Client: What surface does my nanobody cover on its target, a DUF4406 domain-containing protein from Oscillospiraceae?

Target: MQEKRTLYLAGKITGDPYYFTKFYNAQKKLEEGGFIVVNPALLPAEGFTWEAYMRMSGAMLAECAEVCFLPDWKESKGAKYEFGEAMAQNKPFFFFADWERTQEETGKYECTAEKTDKIAFQCFACGKINVFPATHADGNTCKYCGGGLKAIGYAKKTEGSRNAEK

Starting nanobody: DVQLQESGGGSVQAGGSLTLSCTASGLSYRGANMGWYRQAPGKERELIATILVSIETFYKDSVQGRFIITRDNTGDNTKSTVTLQMNRLKPEDTAVYYCNTYNLSLRRQTWGQGTRVTVSS

Computed backbone of the complex, before any changes:
């Protein structure tokens, strides 16, 4: 079982009219991935000075074990400041885009020789099967033990497992 | 399980250079962010350089421009090697240097045993 860890979410808020939805969607994906997410976009949209928002966000970042940066973080003065803080406080960090690429779809797949847009891998160490999109198949490790992976064929969803494309 | 083996530490005069190496066995380097931390006596361990799965690199201000982190992207998926080239070393760079991996899928950090670097004035 993976250990759950607290995670501060950093990205562009000021100047993005859709920042709330952007942060919320990222938060939900990260929570499905086992993180406990602290989302600064949930703070009131107004009522404080810039300095006060930065102090509140700074306390949130300081309490989290890790920091995740949304793709637009370099466009944000606040997120760039928070990157400097993560480095200064020696906090592990990662980019949301990198993490998202390591995520597989649900484990509702079977192996097939018929070409699909998913690749099945077998772990050299534990033998378990992992499935990743063909466009992001390289660079992954076994989600069960962290071992190396060997491509063994294609994967397709089993009957009744496909999302209704919502 | 991942095993990390560091090498390349030692003693050097100020202004000199050292190259640290870290090999991670049992883990694909393509699924992990890798990096170097250091710990001087009486201080907490500090992150000094990292190289992400996206190949982007980041450095603490105190080493920016002097240290270069690289990762060997050749070889099979069962090993990863990362190096830290340390140039124009200063006495304040004296510390035990630790290799670190962060597996994004597992959310697991793995640490090396450390290699000592001593810089004499």
């Amino acid at each position: 079982m993976q250990e759950k860890r607290t995670l501060y979410l950093a990205g562009k808020i000021t100047g993005d009219p859709y920042y709330f939805t952007k942060f919320y969607n990222a938060q939900k994906k990260l929570e499905e991935g086992g993180f406990i997410v602290v989302n600064p976009a949930l703070l009131p949209a107004e009522g404080f000075t810039w300095e006060a928002y930065m102090r509140m966000s700074g306390a949130m970042l300081a309490e989290c074990a890790e920091v995740c940066f949304l793709p637009d973080w370099k466009e944000s003065k606040g997120a760039k400041y928070e990157f400097g803080e993560a480095m200064a406080q020696n906090k592990p960090f990662f980019f949301f885009a990198d993490w998202e690429r390591t995520q597989e779809e649900t484990g509702k797949y079977e192996c097939t020789a018929e070409k699909t847009d998913k690749i099945a891998f077998q772990c050299f160490a534990c033998g378990k099967i992992n499935v990743f999109p063909a466009t992001h198949a390289d660079g992954n490790t076994c989600k069960y033990c962290g071992g190396g992976l060997k491509a063994i064929g294609y994967a397709k969803k089993t009957e009744g497992s496909r999302n209704a494309e919502k | 399980d991942v095993q990390l083996q560091e090498s390349g530490g030692g003693s050097v005069q100020a202004g000199g250079s050292l190259t640290l190496s870290c090999t991670a066995s049992g883990l694909s380097y393509r699924g992990a962010n890798m990096g170097w931390y250091r710990q001087a006596p009486g201080k907490e361990r500090e992150l000094i350089a990292t190289i992400l799965v996206s190949i982007e690199t980041f450095y603490k201000d105190s080493v920016q421009g002097r240290f270069i982190i690289t990762r060997d992207n050749t070889g099979d998926n069962t090993k990863s090697t990362v190096t830290l080239q340390m140039n124009r070393l200063k006495p304040e760079d004296t510390a035990v240097y630790y290799c670190n991996t962060y597996n994004l899928s597992l959310r697991r950090q793995t640490w090396g045993q450390g290699t000592r670097v001593t810089v004499s004035s």

Consultant: It lies across the target's strand of Phe93, Phe94 and Phe95, reaching helices at Met87 and Asp98 and a loop at Lys143. Numbering is sequential along each chain. Every structure here, and every gain, loss or tie, is computed rather than measured.

Client: The first trial combines N33D and S105K. The binder's Asn33 grazes target Phe93 and Phe94, and its Ser105 hydrogen-bonds to Thr102. Is binding unchanged?

Consultant: No, predicted binding drops sharply, and no reliable pose emerges. Either new charge could be responsible.

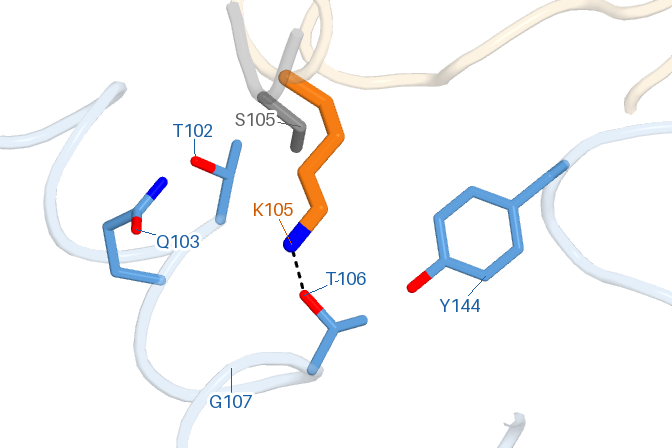
S105K near target Thr102, Gln103 and Thr106, with the old side chain gray, the new one orange and target residues blue. These views use one predicted model apiece and draw its polar contacts as dashes; the text follows the consensus of the predictions, so the two can differ.

Client: In the binder's CDR3, Asn103 hydrogen-bonds to target Thr141, while Leu106 rests against Lys143 and Gly146. With only N103G and L106A, would binding hold?

Consultant: No, it is expected to fall steeply. The binder cannot be placed with confidence, perhaps because both mutations strip away contacting side chains.

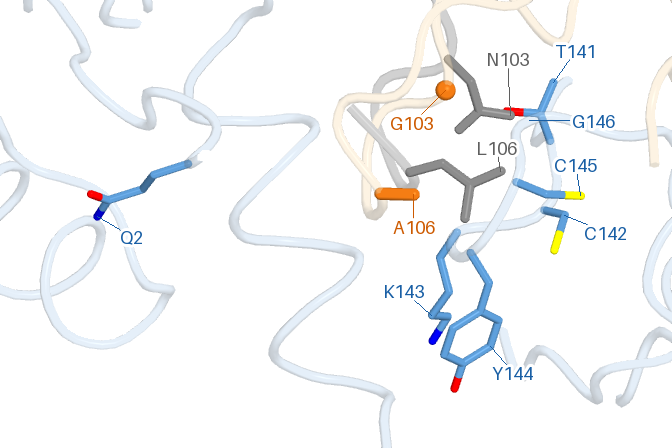
N103G and L106A beside target Thr141, Lys143 and Gly146.

Client: I need at least the working design's binding. Does S105T, replacing the serine bonded to target Thr102, clear that bar?

Consultant: No, it is predicted to fall short. Threonine touches target Lys143 instead, so its extra methyl may disturb the hydrogen bond's geometry.

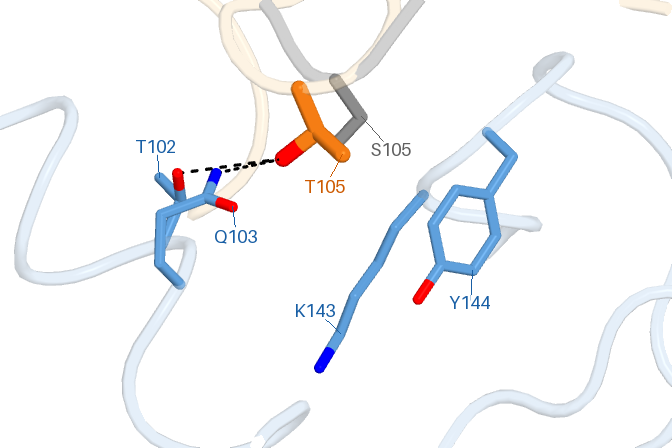
S105T with target Thr102 and Lys143.

Client: Binder Gly31, in CDR1, makes a backbone hydrogen bond with target Gly139. Tyr102, in CDR3, bonds to Glu66 and lies against Phe94. How would you label G31T with Y102L?

Consultant: Neutral, by prediction, so the starting design stays. The pose shifts, Thr31 brushes target Lys143, and Leu102 only skims Glu66 and Phe94. These lighter contacts don't explain the tie.

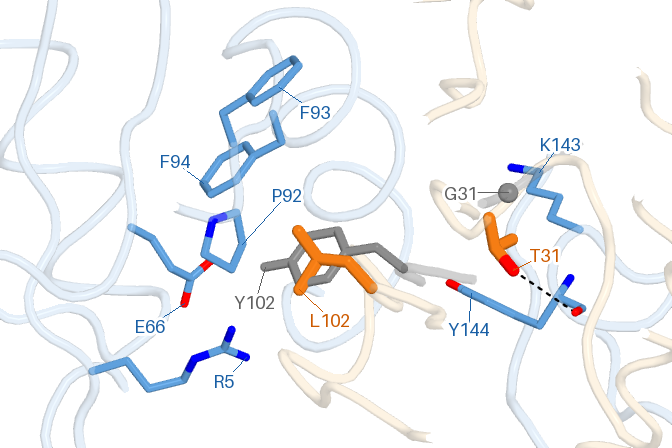
G31T and Y102L with target Glu66, Phe94 and Lys143.

Client: What's the verdict on G31Y with Y102R, replacing those same residues and their bonds to target Gly139 and Glu66?

Consultant: Favorable: predicted binding is stronger, and this becomes the working design. In a shifted pose, Tyr31 meets target Thr102, Phe132 and Lys143 and hydrogen-bonds to Glu105, while Arg102 forms a salt bridge with Glu66. The added ring surface, the charge pairing or both may help.

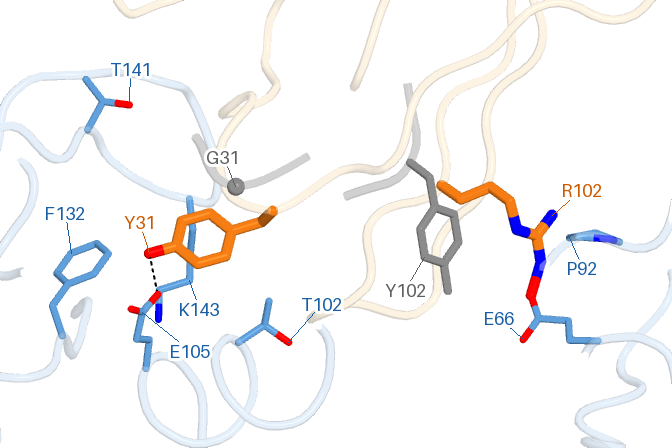
G31Y and Y102R with target Glu66, Thr102, Glu105 and Lys143.

Client: Binder Ser54, in CDR2, hydrogen-bonds to target Asp98. Does S54Y leave binding as it is?

Consultant: No, computed binding goes far down, with no dependable pose. A large ring may not fit where a small hydroxyl reaches the aspartate.

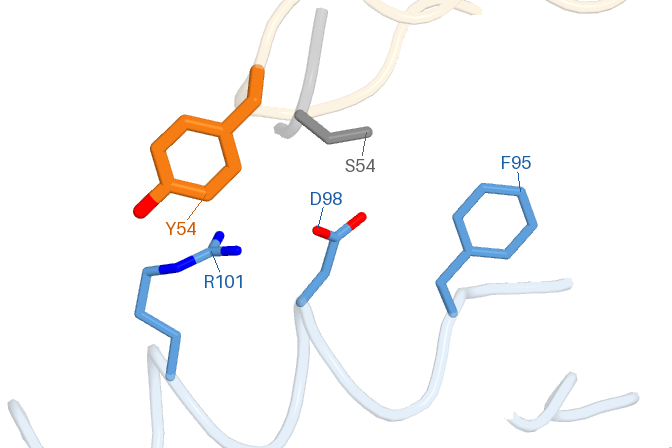
S54Y laid onto the earlier design's pose, near target Phe95, Asp98 and Arg101.

Client: Binder Tyr59 grazes target Met87, and Leu104 nestles against Phe94, Asp98, Trp99 and Thr102. If Y59Q and L104A were the only differences, would binding stay the same?

Consultant: No, a large decrease is predicted, and the placement is uncertain. Alanine probably leaves leucine's niche underfilled, though Y59Q may contribute.

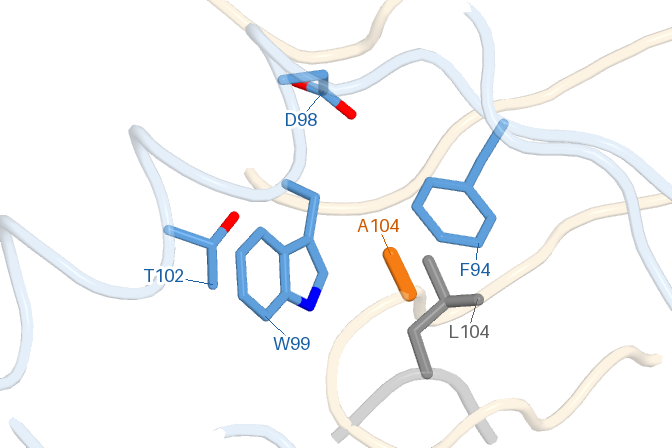
L104A among target Phe94, Asp98, Trp99 and Thr102.

Client: Does N33D alone match the working design? That asparagine has only glancing contact with target Phe93 and Phe94.

Consultant: No, it falls far short in the predictions. Asp33 makes no steady target contact, and binder Leu52 loses Phe93. Holding a charge beside those rings is probably costly, which might also account for the first trial.

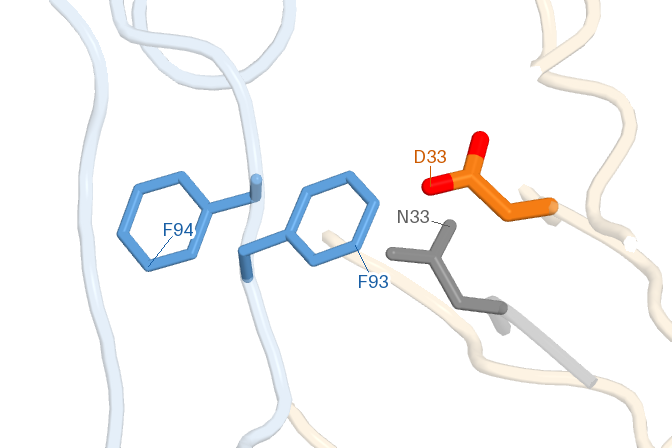
N33D beside target Phe93 and Phe94.

Client: Binder Leu52, in CDR2, sits against target Phe93 and Phe95. Is L52D beneficial, detrimental or neutral?

Consultant: Strongly detrimental, as modelled. The pose moves, and Asp52 keeps Phe95 but lies close to target Asp98. Charge repulsion and lost hydrophobic contact are the likely causes.

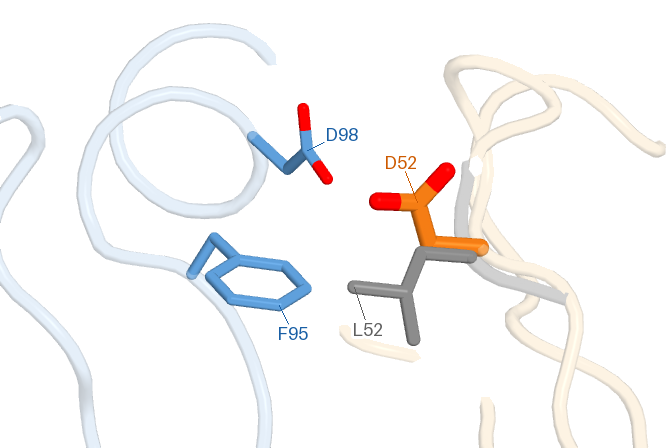
L52D near target Phe95 and Asp98, with the old binder laid onto the new pose.

Client: What's your verdict on Y31R with S54L? The binder's tyrosine bonds to target Glu105 and touches Thr102, Phe132 and Lys143; its serine bonds to Asp98.

Consultant: Unfavorable: much weaker predicted binding, without a trustworthy pose. Leucine cannot supply serine's hydrogen bond, and arginine may be repelled by Lys143, but their effects can't be separated.

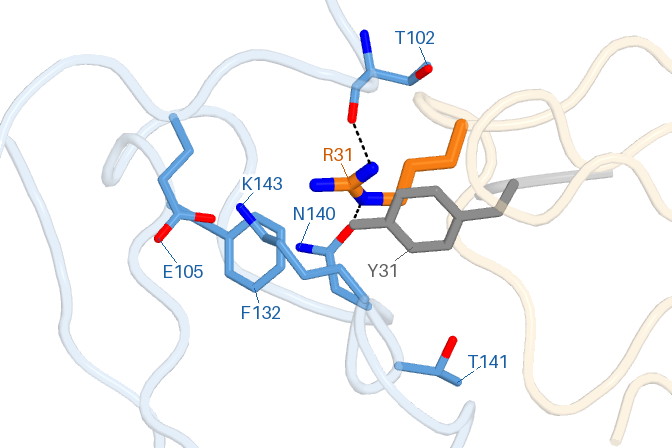
Y31R with target Thr102, Glu105, Phe132 and Lys143.

Client: Binder Arg102 pairs with target Glu66. Arg107, also in CDR3, touches Phe35 and bonds to Gly33's backbone, close to Arg5. Do R102F and R107N leave binding unchanged?

Consultant: No, predicted binding goes up, and both are carried forward. The pose shifts, and Phe102 lies against target Glu66 and Phe94. Asn107 keeps the Gly33 bond and adds hydrogen bonds to Trp99 and, through backbone, Arg5. Relieving repulsion from Arg5 plausibly helps, as may the new ring.

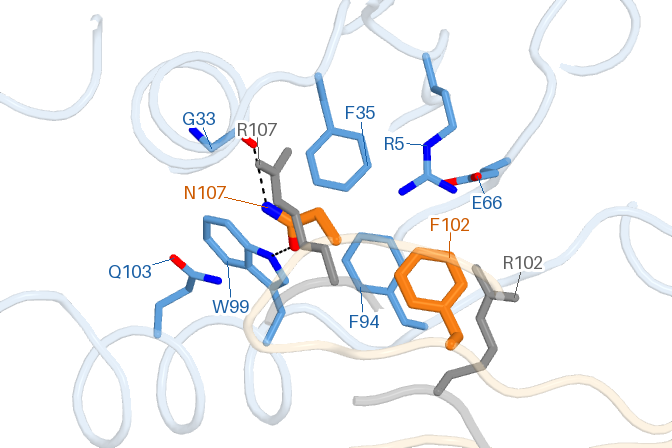
R102F and R107N with target Arg5, Glu66, Phe94 and Trp99.

Client: Binder Phe102 contacts target Glu66 and Phe94, while Leu104 contacts Phe94, Asp98 and Thr102. Would binding remain the same with just F102V and L104F?

Consultant: No, it is expected to decrease. Phe104 adds target Trp99, but Val102 only brushes Glu66, and the shifted binder loses contacts with Phe93. Valine may be too short, or phenylalanine too bulky.

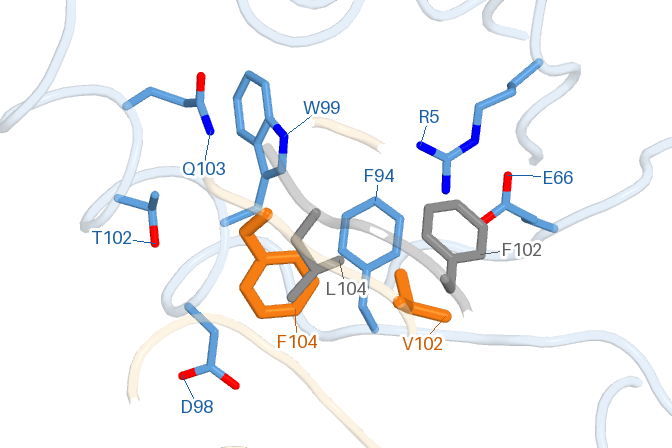
F102V and L104F with target Glu66, Phe94 and Trp99.

Client: Binder Arg30, in CDR1, skims target Thr102, and Leu104 has those same contacts plus a backbone bond to Gln103. Does R30P with L104Y clear my bar?

Consultant: No, modelled binding is weaker. Pro30 touches target Asp98 and Tyr104 reaches Trp99, but the Gln103 bond goes, as does binder Tyr31's bond to Glu105. A stiffer CDR1 or a larger ring could be displacing the binder.

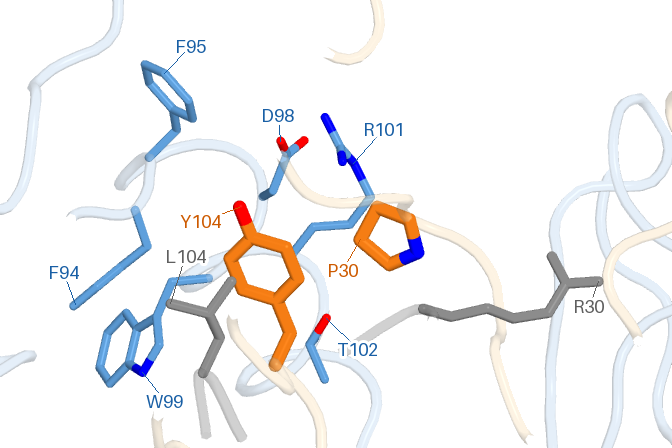
R30P and L104Y near target Asp98, Trp99 and Thr102.

Client: Which label fits L52W with L104V? These binder leucines cover target Phe93 and Phe95, and Phe94, Asp98 and Thr102, respectively.

Consultant: Detrimental, with a large predicted loss and no convincing pose. Both replacements are hydrophobic, so size or shape probably matters, though either could be at fault.

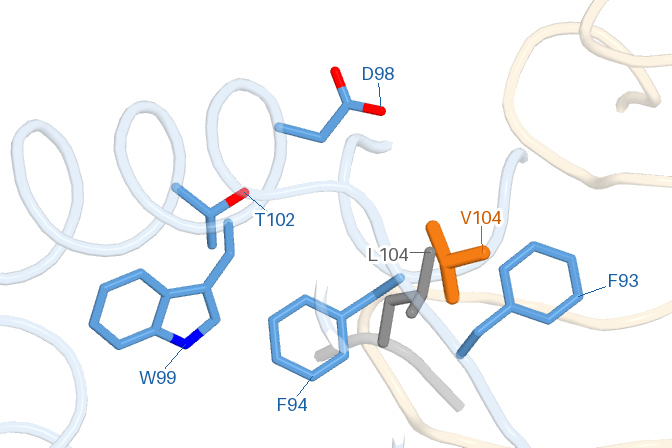
L104V among target Phe94, Asp98, Trp99 and Thr102.

Client: And the verdict on F102Y, where the binder's ring rests against target Glu66 and Phe94?

Consultant: Favorable: binding is predicted to strengthen, and the mutation stays. Tyrosine keeps both contacts, adds target Pro92 and hydrogen-bonds to Glu66. As the only change, its hydroxyl likely explains the gain.

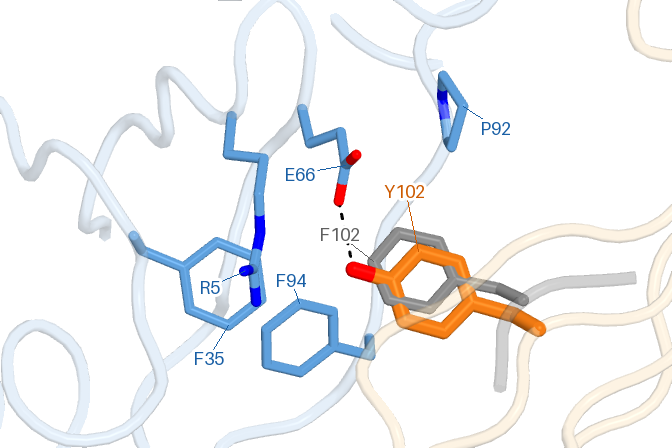
F102Y with target Glu66, Pro92 and Phe94.

Client: Which design comes out best overall?

Consultant: That last one, with a confidently modelled interface and far stronger predicted binding than the start. Position 102 is back to tyrosine, leaving G31Y and R107N as the only differences.

Final nanobody: DVQLQESGGGSVQAGGSLTLSCTASGLSYRYANMGWYRQAPGKERELIATILVSIETFYKDSVQGRFIITRDNTGDNTKSTVTLQMNRLKPEDTAVYYCNTYNLSLNRQTWGQGTRVTVSS

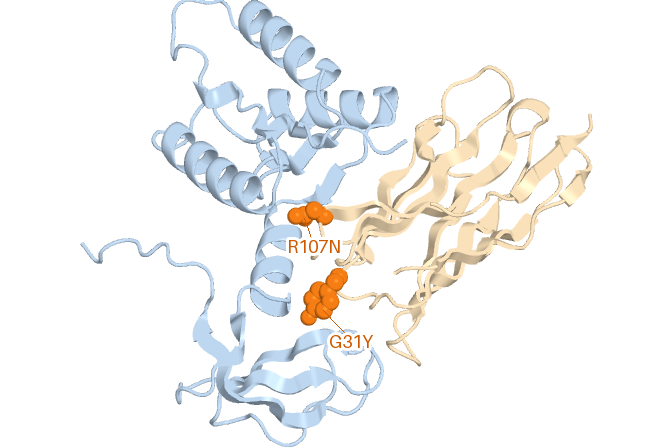
The final complex, target pale blue and binder pale orange, with side chains that differ from the start as orange spheres.

Client: So what does this target want from a binder?

Consultant: The predictions favor hydrophobic cover for its phenylalanine strand, from binder Leu47, Leu52, Phe58 and Leu104, ringed by polar contacts. They favor tyrosine at binder position 102, joining ring contact to a bond with target Glu66. Tyr31 reaching target Glu105 and neutral Asn107 beside Arg5 and Trp99 are favored together. Binder Glu56 and Lys60, never varied, pair with target Lys74 and Asn90.

They disfavor aspartate at binder positions 33 and 52, bulk at 54 and threonine for serine at 105. Every variant replacing Leu104 also fares worse, though always with a second mutation, so leucine is the safer choice there.